# Tuning an antibody against a DUF3846 protein

The target is a DUF3846 domain-containing protein from Lentisphaerota, possibly just one domain of it. The binder is an antibody Fv.

Target sequence: MRGIKINPADRTITEVDVPNPNKSLQGLYDLIGCDLVQLVELDRGIILCCDEEGKLKPVTGAFTFFGNEELVIAGNAVILGGDASRFGKLHENIASFDMIVQWVAPEDVPEPKITLIPLAEERI

Starting design: VH: EVKLEESGGGLVQPGGSMKLSCATSGFTFEFLNIDWVRQSPEKGLEWVAEIGSIYSDSATYYAESVKGRFTISRDDSKRRVYLQMNTLRAEDTGIYYCTGRILFQPEVDYWGQGTLVTVSA VL: DVVMTQTPLSLPVSLGNQASISCRSSQSLVGLDGNTYPHWYLQKPGQSPKLLIYKSSKRASGVPDRFSGSGSGTDFTLKISRVEAEDLGVYFCSQRLYLPSTFGSGTKLEIK

A model of the two together, with the target as the first chain:
Amino acid sequence: MRGIKINPADRTITEVDVPNPNKSLQGLYDLIGCDLVQLVELDRGIILCCDEEGKLKPVTGAFTFFGNEELVIAGNAVILGGDASRFGKLHENIASFDMIVQWVAPEDVPEPKITLIPLAEERI
Amino acid sequence: EVKLEESGGGLVQPGGSMKLSCATSGFTFEFLNIDWVRQSPEKGLEWVAEIGSIYSDSATYYAESVKGRFTISRDDSKRRVYLQMNTLRAEDTGIYYCTGRILFQPEVDYWGQGTLVTVSA
Amino acid sequence: DVVMTQTPLSLPVSLGNQASISCRSSQSLVGLDGNTYPHWYLQKPGQSPKLLIYKSSKRASGVPDRFSGSGSGTDFTLKISRVEAEDLGVYFCSQRLYLPSTFGSGTKLEIK
């Protein structure tokens, strides 16, 4: 399945092939370099896959979209197409992401927030 | 700051043709997704067609009720989107809005003021 | 196609009171990212629809905080904590997670 990989350590954006992402996340784990993937919808049918723990590890590079300081991604990411239920065709090309991706130095990455799980709040 | 203006509506007989235009201003056209949405008393708001931004390969999508009869297109040099409507039917009567969204900015949704299309013998 | 069913179709309310509008989708609007994707629009008399709430609970730019959205999966609610005269019009829920994008039939908010 066609995807777009963002590598902030190298400051590169490349097309990649993601093997069967609807059947196994292993291709995403390999391309991102993680064992827990976070999904973020950037727009209808455009899904960002990134390391859910990326800010908890040593950060070698980071990036954002349109300078959005509320969405800073640490480490590699892969963009796939899809809908509400499954990954699918990505219509966007590399040029769209070259225009909007902004690299963030590792020292400028915001600290991760620790949020209590709602069930923990019930004990209080 | 973003402006959408529809034009080209009017009275047409069943089986006739009409071309709607959506003029855009106030933002980068290359990132603009445009949908046509129509409104009638009988069906309410009904999505008709979509054309993606240049960076989304200008992909087109159509409601089943208009597929094969309507063609959405864009002219990047004129910053316009068009809806060519052929083989018009009475059920195509309504106010046609062009709506705009900037790729990757889901919090922003612009609507024109609409153009009336009446399909009547 | 995803059917969006709104209740009530007409909602008379006194100024300053709370209003609540329900919308139900014929299938889940939860995306792959775990977020929920109904939108809410207001169409004032003689105007085109304007976005109020996107992604279930997020207010569009310039929308007062007396408007709030909530819900999960298939059941969604728009609340207006203190109705003002400028809030009159027809409210629509919608989805565009799936094509075709679809809209509810509308709820007309009326002042008693």

Numbering is sequential along each chain. Binder residues are marked VH or VL, and unmarked residues belong to the target. All structures and outcomes here are computed, so real binding may differ.

The starting design sits across the target's Glu41, Asp43 and Arg44. VH Glu50 forms a salt bridge with Arg44, and VH Arg101 forms one with Asp43. VH Phe31, Tyr55 and Phe104 cover a largely hydrophobic patch including the helical Met99 and Ile100, while VL Leu32 lies along the loop from Ala84 to Phe87. Each round is compared with the working design, the best one so far.

## Round 1

Q: VH Ser56 hydrogen-bonds to Glu92. VL Asp33 rests on Leu39 and Val40 and bonds to the backbone of Glu41, near its like charge. Is VH Ser56Gln + VL Asp33Ser bad news for predicted binding?

A: It is neither good nor bad, so the working design stays. Both new residues keep their neighbours but lose the hydrogen bonds. Removing the repulsion with Glu41 may offset that loss.

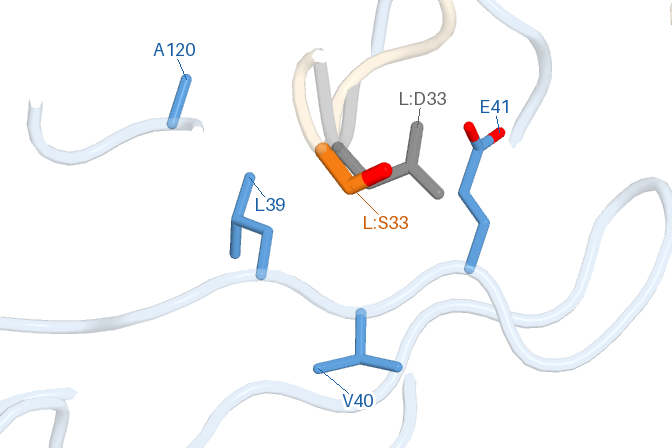
VL Asp33Ser beside Leu39, Val40 and Glu41, with the old side chain gray, the new one orange and target residues blue. Throughout, dashed lines are the polar contacts of just the one model drawn; some don't hold up in repeat predictions, and the text doesn't count them.

## Round 2

Q: VH Ser56 bonds to Glu92, and VL Tyr37 to Glu41. Does VH Ser56His + VL Tyr37His improve predicted binding?

A: No, it is on a par, and neither mutation is kept. VL His37 preserves the Glu41 bond, while VH His56 switches to Asp43 and touches Ile46. VH Asn33 and VL Lys55 also gain hydrogen bonds. Histidine seems an adequate substitute donor beside these acids.

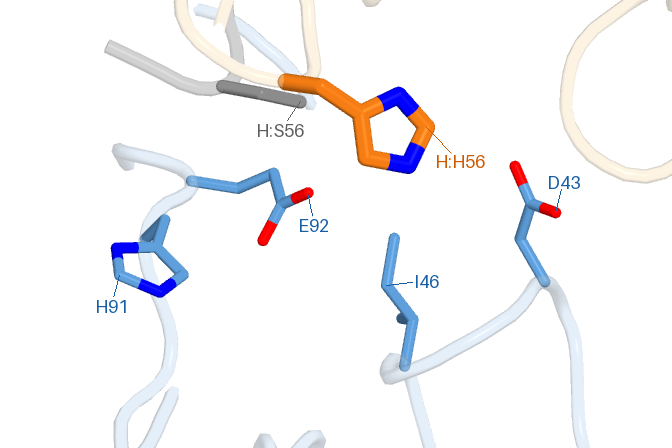
VH Ser56His with Asp43, Ile46, His91 and Glu92.

## Round 3

Q: VH Glu50 pairs with Arg44, and VL Tyr37 bonds to Glu41. Is VH Glu50Asp + VL Tyr37Trp predicted to enhance affinity, reduce it or be neutral?

A: Reduce it, so the pair is dropped. The complex cannot be modelled reliably, leaving no contacts to explain the result. Aspartate might be too short to reach Arg44, or tryptophan too bulky beside Glu41.

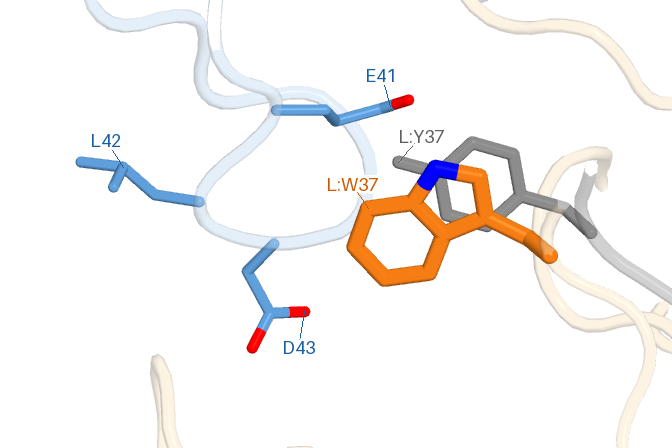
VL Tyr37Trp with Glu41, Leu42 and Asp43.

## Round 4

Q: VH Ala59 has no lasting target contact, and VL Tyr98 leans on Ala84. Does VH Ala59Ser + VL Tyr98Leu hurt predicted binding?

A: It neither hurts nor helps, and the working design stands. VH Ser59 finds a hydrogen bond to His91, and VL Leu98 still meets Ala84. That small side chain apparently needs no aromatic partner.

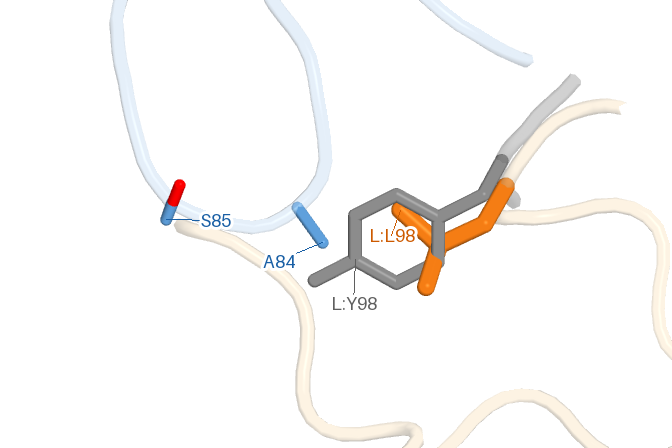
VL Tyr98Leu beside Ala84 and Ser85.

## Round 5

Q: VH Asp57 makes no consistent contact, and VL Leu97 sits against Ala84. Is VH Asp57Gly + VL Leu97Phe expected to bind better?

A: No, about equally, so it is set aside. VH Gly57 stays clear of the target, and VL Phe97 reaches Glu41 as well as Ala84. The added contact may be cancelled by losses elsewhere: VH Ser56's bond to Glu92 and VL Leu32's packing against Ala84.

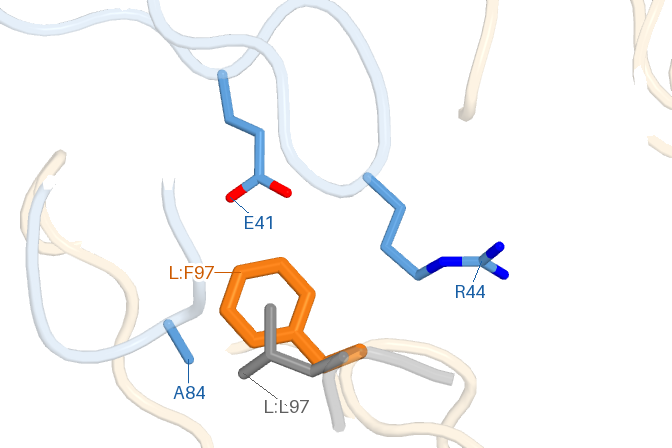
VL Leu97Phe among Glu41, Arg44 and Ala84.

## Round 6

Q: VL Val30 and Gly31 only graze Ala84. How would you classify the predicted effect of VL Val30Ile + VL Gly31Ala on affinity?

A: Neutral, and nothing carries forward. Both still skim Ala84, with VL Ala31 also brushing Glu41. They are probably too peripheral for an extra carbon to matter.

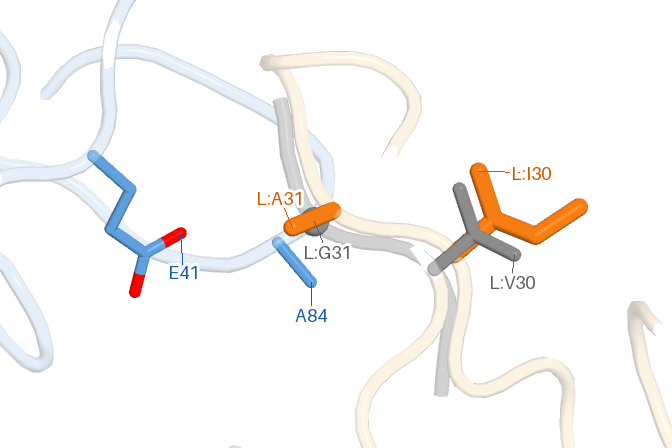
VL Val30Ile + VL Gly31Ala near Glu41 and Ala84.

## Round 7

Q: VH Phe104 nestles among Leu42, Ile46, Phe66, Phe97 and Ile100, its backbone bonding to Asp43. VL Tyr98 touches Ala84. Is VH Phe104Trp + VL Tyr98Thr a setback for modelled binding?

A: No, nor an advance, so the working design remains. VH Trp104 settles against Phe65, Phe66 and Ile100, trading the Asp43 bond for bonds to Asn68 and the Phe66 backbone. VL Thr98 loses touch with the target. The patch seems to accommodate either aromatic ring.

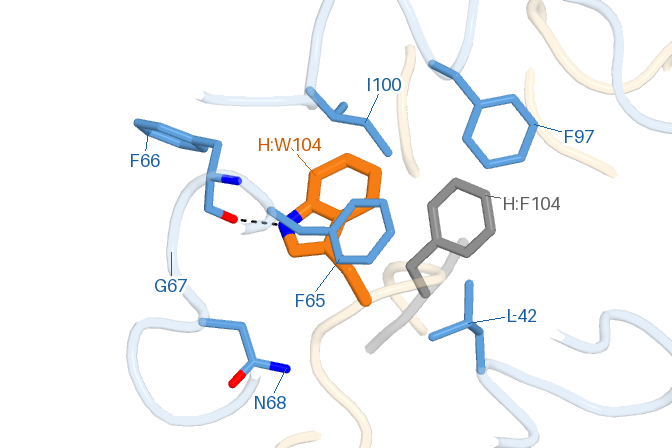
VH Phe104Trp with Leu42, Phe65, Phe66, Asn68, Phe97 and Ile100.

## Round 8

Q: VH Tyr55 lies against Ala95, Ser96 and Met99, while VH Asp57 has no stable partner. Does VH Tyr55Phe + VH Asp57Gly strengthen predicted binding?

A: Yes, and this becomes the working design. VH Phe55 contacts Glu92, Ser96, Phe97 and Ile100, and its backbone bonds to Ser96. VH Leu103 gains Phe66, while VH Phe104 gives up Phe97. Shedding the hydroxyl plausibly suits this greasy surface. VH Gly57 remains out of contact but could help the loop adjust, so the credit stays with the pair.

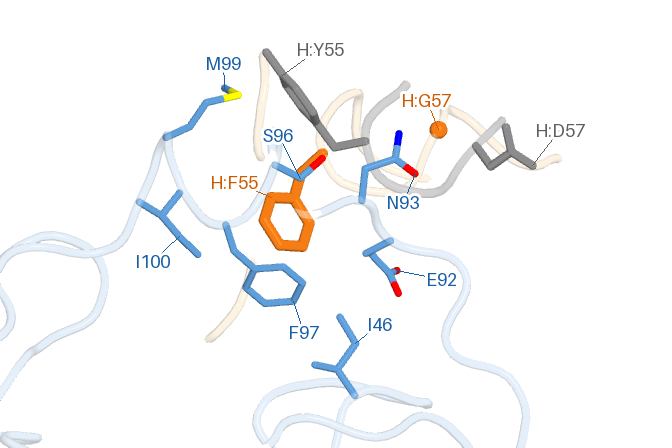
VH Tyr55Phe + VH Asp57Gly near Glu92, Ser96, Phe97, Met99 and Ile100.

## Round 9

Q: VH Asn33 brushes Asp43, and VH Leu103 touches Asp43 and Phe66. Should VH Asn33Tyr + VH Leu103Ile raise, lower or preserve computed affinity?

A: Lower it, and the pair is discarded. VH Tyr33 only skims Glu92, and VH Ile103 swaps Phe66 for Ile46. VH Phe55 slips from Glu92, Phe97 and Ile100 toward Met99, perhaps crowded by the new tyrosine.

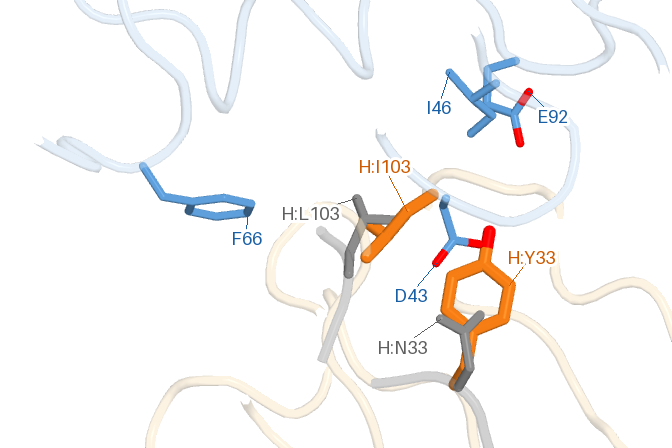
VH Asn33Tyr + VH Leu103Ile with Asp43, Ile46, Phe66 and Glu92.

## Round 10

Q: VH Leu103 meets Asp43 and Phe66, and VL Leu97 meets Ala84. Is VH Leu103Ile + VL Leu97His bad news for predicted binding?

A: No, it is good news, and both join the working design. VH Ile103 now rests on Phe66 alone. VL His97 keeps Ala84 and adds a hydrogen bond to Glu41, which neither leucine nor phenylalanine side chains can offer. That is a plausible source of the gain, though neither mutation is tested alone.

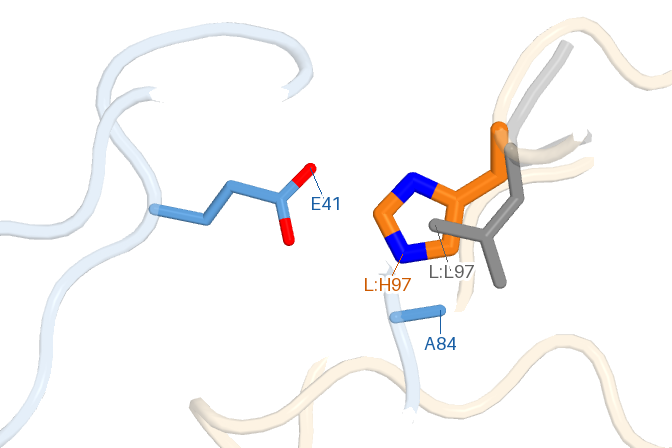
VL Leu97His beside Glu41 and Ala84.

## Round 11

Q: VH Ser56 bonds to Glu92, while VL Ser101 has no regular contact. Is modelled binding better with VH Ser56Ala + VL Ser101Asn?

A: No, it declines, so neither is adopted. VL Asn101 and the VL Arg96 backbone bond to Arg44, but VH Ala56 hardly reaches Glu92. VH Phe55 also loses its Ser96 bond, and VH Phe104 leaves Phe66. The loosening on the VH side probably outweighs the new bonds.

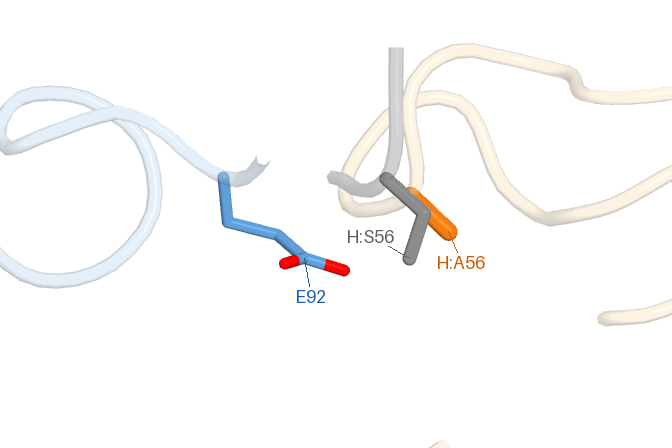
VH Ser56Ala beside Glu92.

## Round 12

Q: VL Tyr98 rests on Ala84, and VL Ser101 has no settled partner. Is VL Tyr98His + VL Ser101Asn predicted to be affinity-enhancing, affinity-reducing or neutral?

A: Neutral, leaving the working design as it is. The bonds from VL Asn101 and Arg96 to Arg44 reappear, while VL His98 only grazes Ala84. The effects may be small or may cancel.

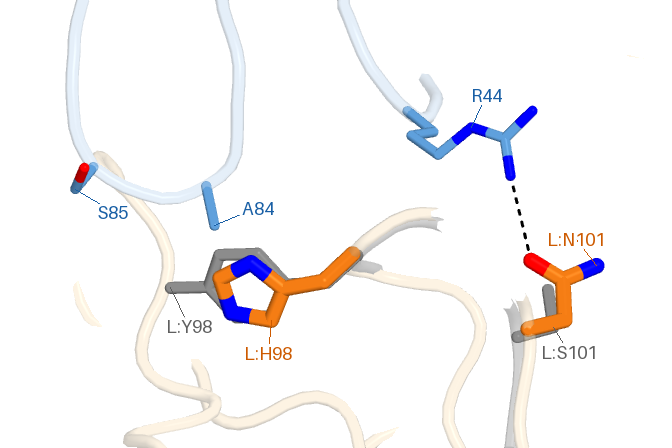
VL Tyr98His + VL Ser101Asn with Arg44, Ala84 and Ser85.

## Round 13

Q: VH Ser56 bonds to Glu92. VL Asp33 lies along Leu39, Val40 and Glu41, bonding to the Glu41 backbone. Does VH Ser56Arg + VL Asp33Phe harm predicted binding?

A: It makes little difference, and is not retained. VH Arg56 forms salt bridges with Asp43 and Glu92, while VL Phe33 loses the backbone bond but extends to Ile47 and Ala84. The contacts do not explain why this richer interface fares no better.

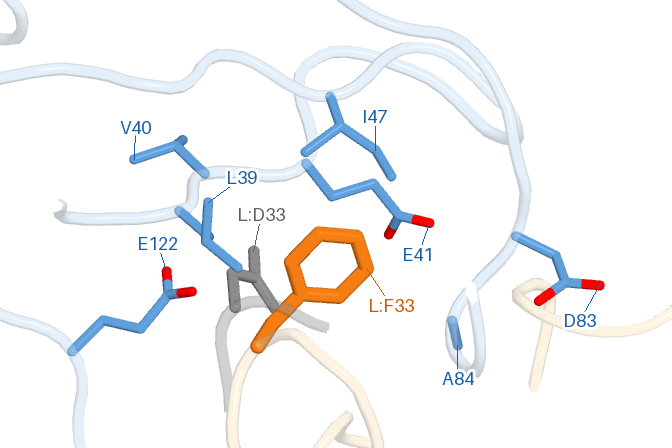
VL Asp33Phe with Leu39, Val40, Glu41, Ile47 and Ala84.

## Round 14

Q: Neither VH Pro106 nor VL Ser101 holds a contact with the target. Is VH Pro106Tyr + VL Ser101Asn expected to improve binding?

A: Yes, and both enter the working design. VH Tyr106 lies against Asp43 and hydrogen-bonds to Glu41 and the Arg44 backbone. VL Asn101 and Arg96 again engage Arg44. Since the asparagine brought no gain with earlier partners, the tyrosine's long reach and hydroxyl probably matter, though the two may cooperate.

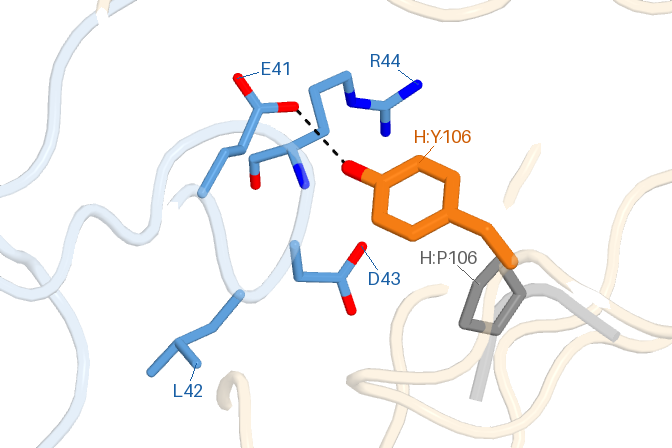
VH Pro106Tyr with Glu41, Leu42, Asp43 and Arg44.

## Round 15

Q: VH Asn33 lightly touches Asp43, and VL Tyr98 leans on Ala84. What is the predicted effect of VH Asn33Tyr + VL Tyr98His on affinity?

A: A reduction, so the working design holds. VH Tyr33 skims Glu92, and VL His98 skims Ala84. VL Arg96 gains a salt bridge with Asp43, but VL Leu32 loses its backbone bond to Ala84, and VH Arg101 sits near the like-charged Arg44. Both variants with VH Tyr33 fare worse, suggesting that its bulk fits poorly.

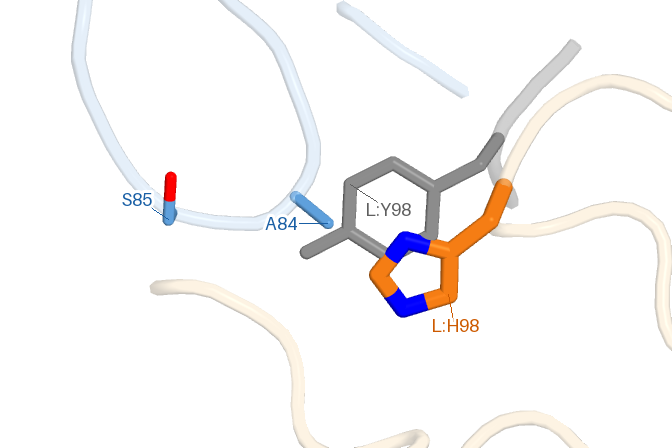
VL Tyr98His near Ala84 and Ser85.

## Round 16

Q: VH Ser56 bonds to Glu92, and VL Tyr98 contacts Ala84. Is VH Ser56Ala + VL Tyr98His bad news for modelled binding?

A: Yes, and it is dropped. Both new residues make only glancing contact with those partners. Both variants with VH Ala56 decline, while those with glutamine, histidine or arginine hold level. The position seems to need polar contact with the nearby acids, though not necessarily a bond to Glu92.

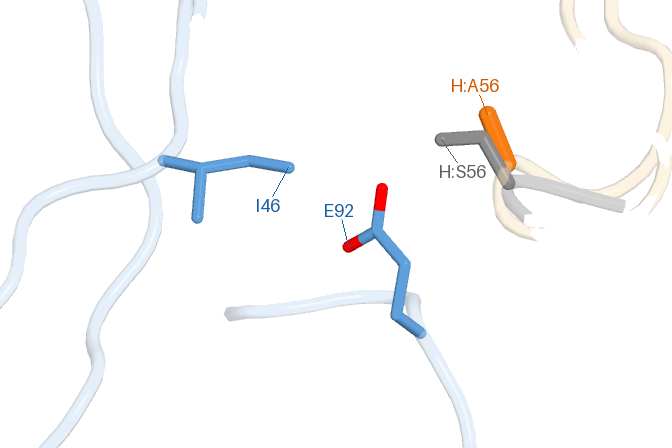
VH Ser56Ala near Ile46 and Glu92.

## What this target wants

The best design comes from round 14 and carries VH Tyr55Phe + Asp57Gly + Leu103Ile + Pro106Tyr and VL Leu97His + Ser101Asn. It is predicted to bind far better than the start, with a confidently modelled interface.

Final design: VH: EVKLEESGGGLVQPGGSMKLSCATSGFTFEFLNIDWVRQSPEKGLEWVAEIGSIFSGSATYYAESVKGRFTISRDDSKRRVYLQMNTLRAEDTGIYYCTGRIIFQYEVDYWGQGTLVTVSA VL: DVVMTQTPLSLPVSLGNQASISCRSSQSLVGLDGNTYPHWYLQKPGQSPKLLIYKSSKRASGVPDRFSGSGSGTDFTLKISRVEAEDLGVYFCSQRHYLPNTFGSGTKLEIK

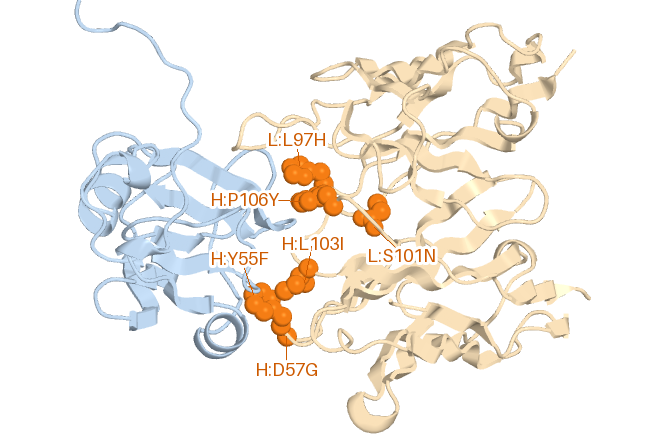
The final complex, with the target pale blue, the binder pale orange and mutated side chains as orange spheres.

The predictions favor hydrophobic side chains over Phe66, Phe97, Met99 and Ile100: phenylalanines at VH 31, 55 and 104, supported by VH Ile103. VL Leu32 covers the Ala84 to Phe87 loop.

Around Glu41, Asp43 and Arg44, they favor complementary charges and hydrogen bonds. VH Glu50 and Arg101 supply the salt bridges, VH Tyr106 and VL His97 bond to Glu41, and VL Asn101 bonds to Arg44. VH 56 is best kept polar beside Glu92.

Although every mutation is tested in a pair, the predictions argue against alanine at VH 56, tyrosine at VH 33 and the combination VH Glu50Asp + VL Tyr37Trp. Extra bulk at VL 30, 31 or 33 brings no predicted gain in the pairs tried, so added contact alone is a poor guide.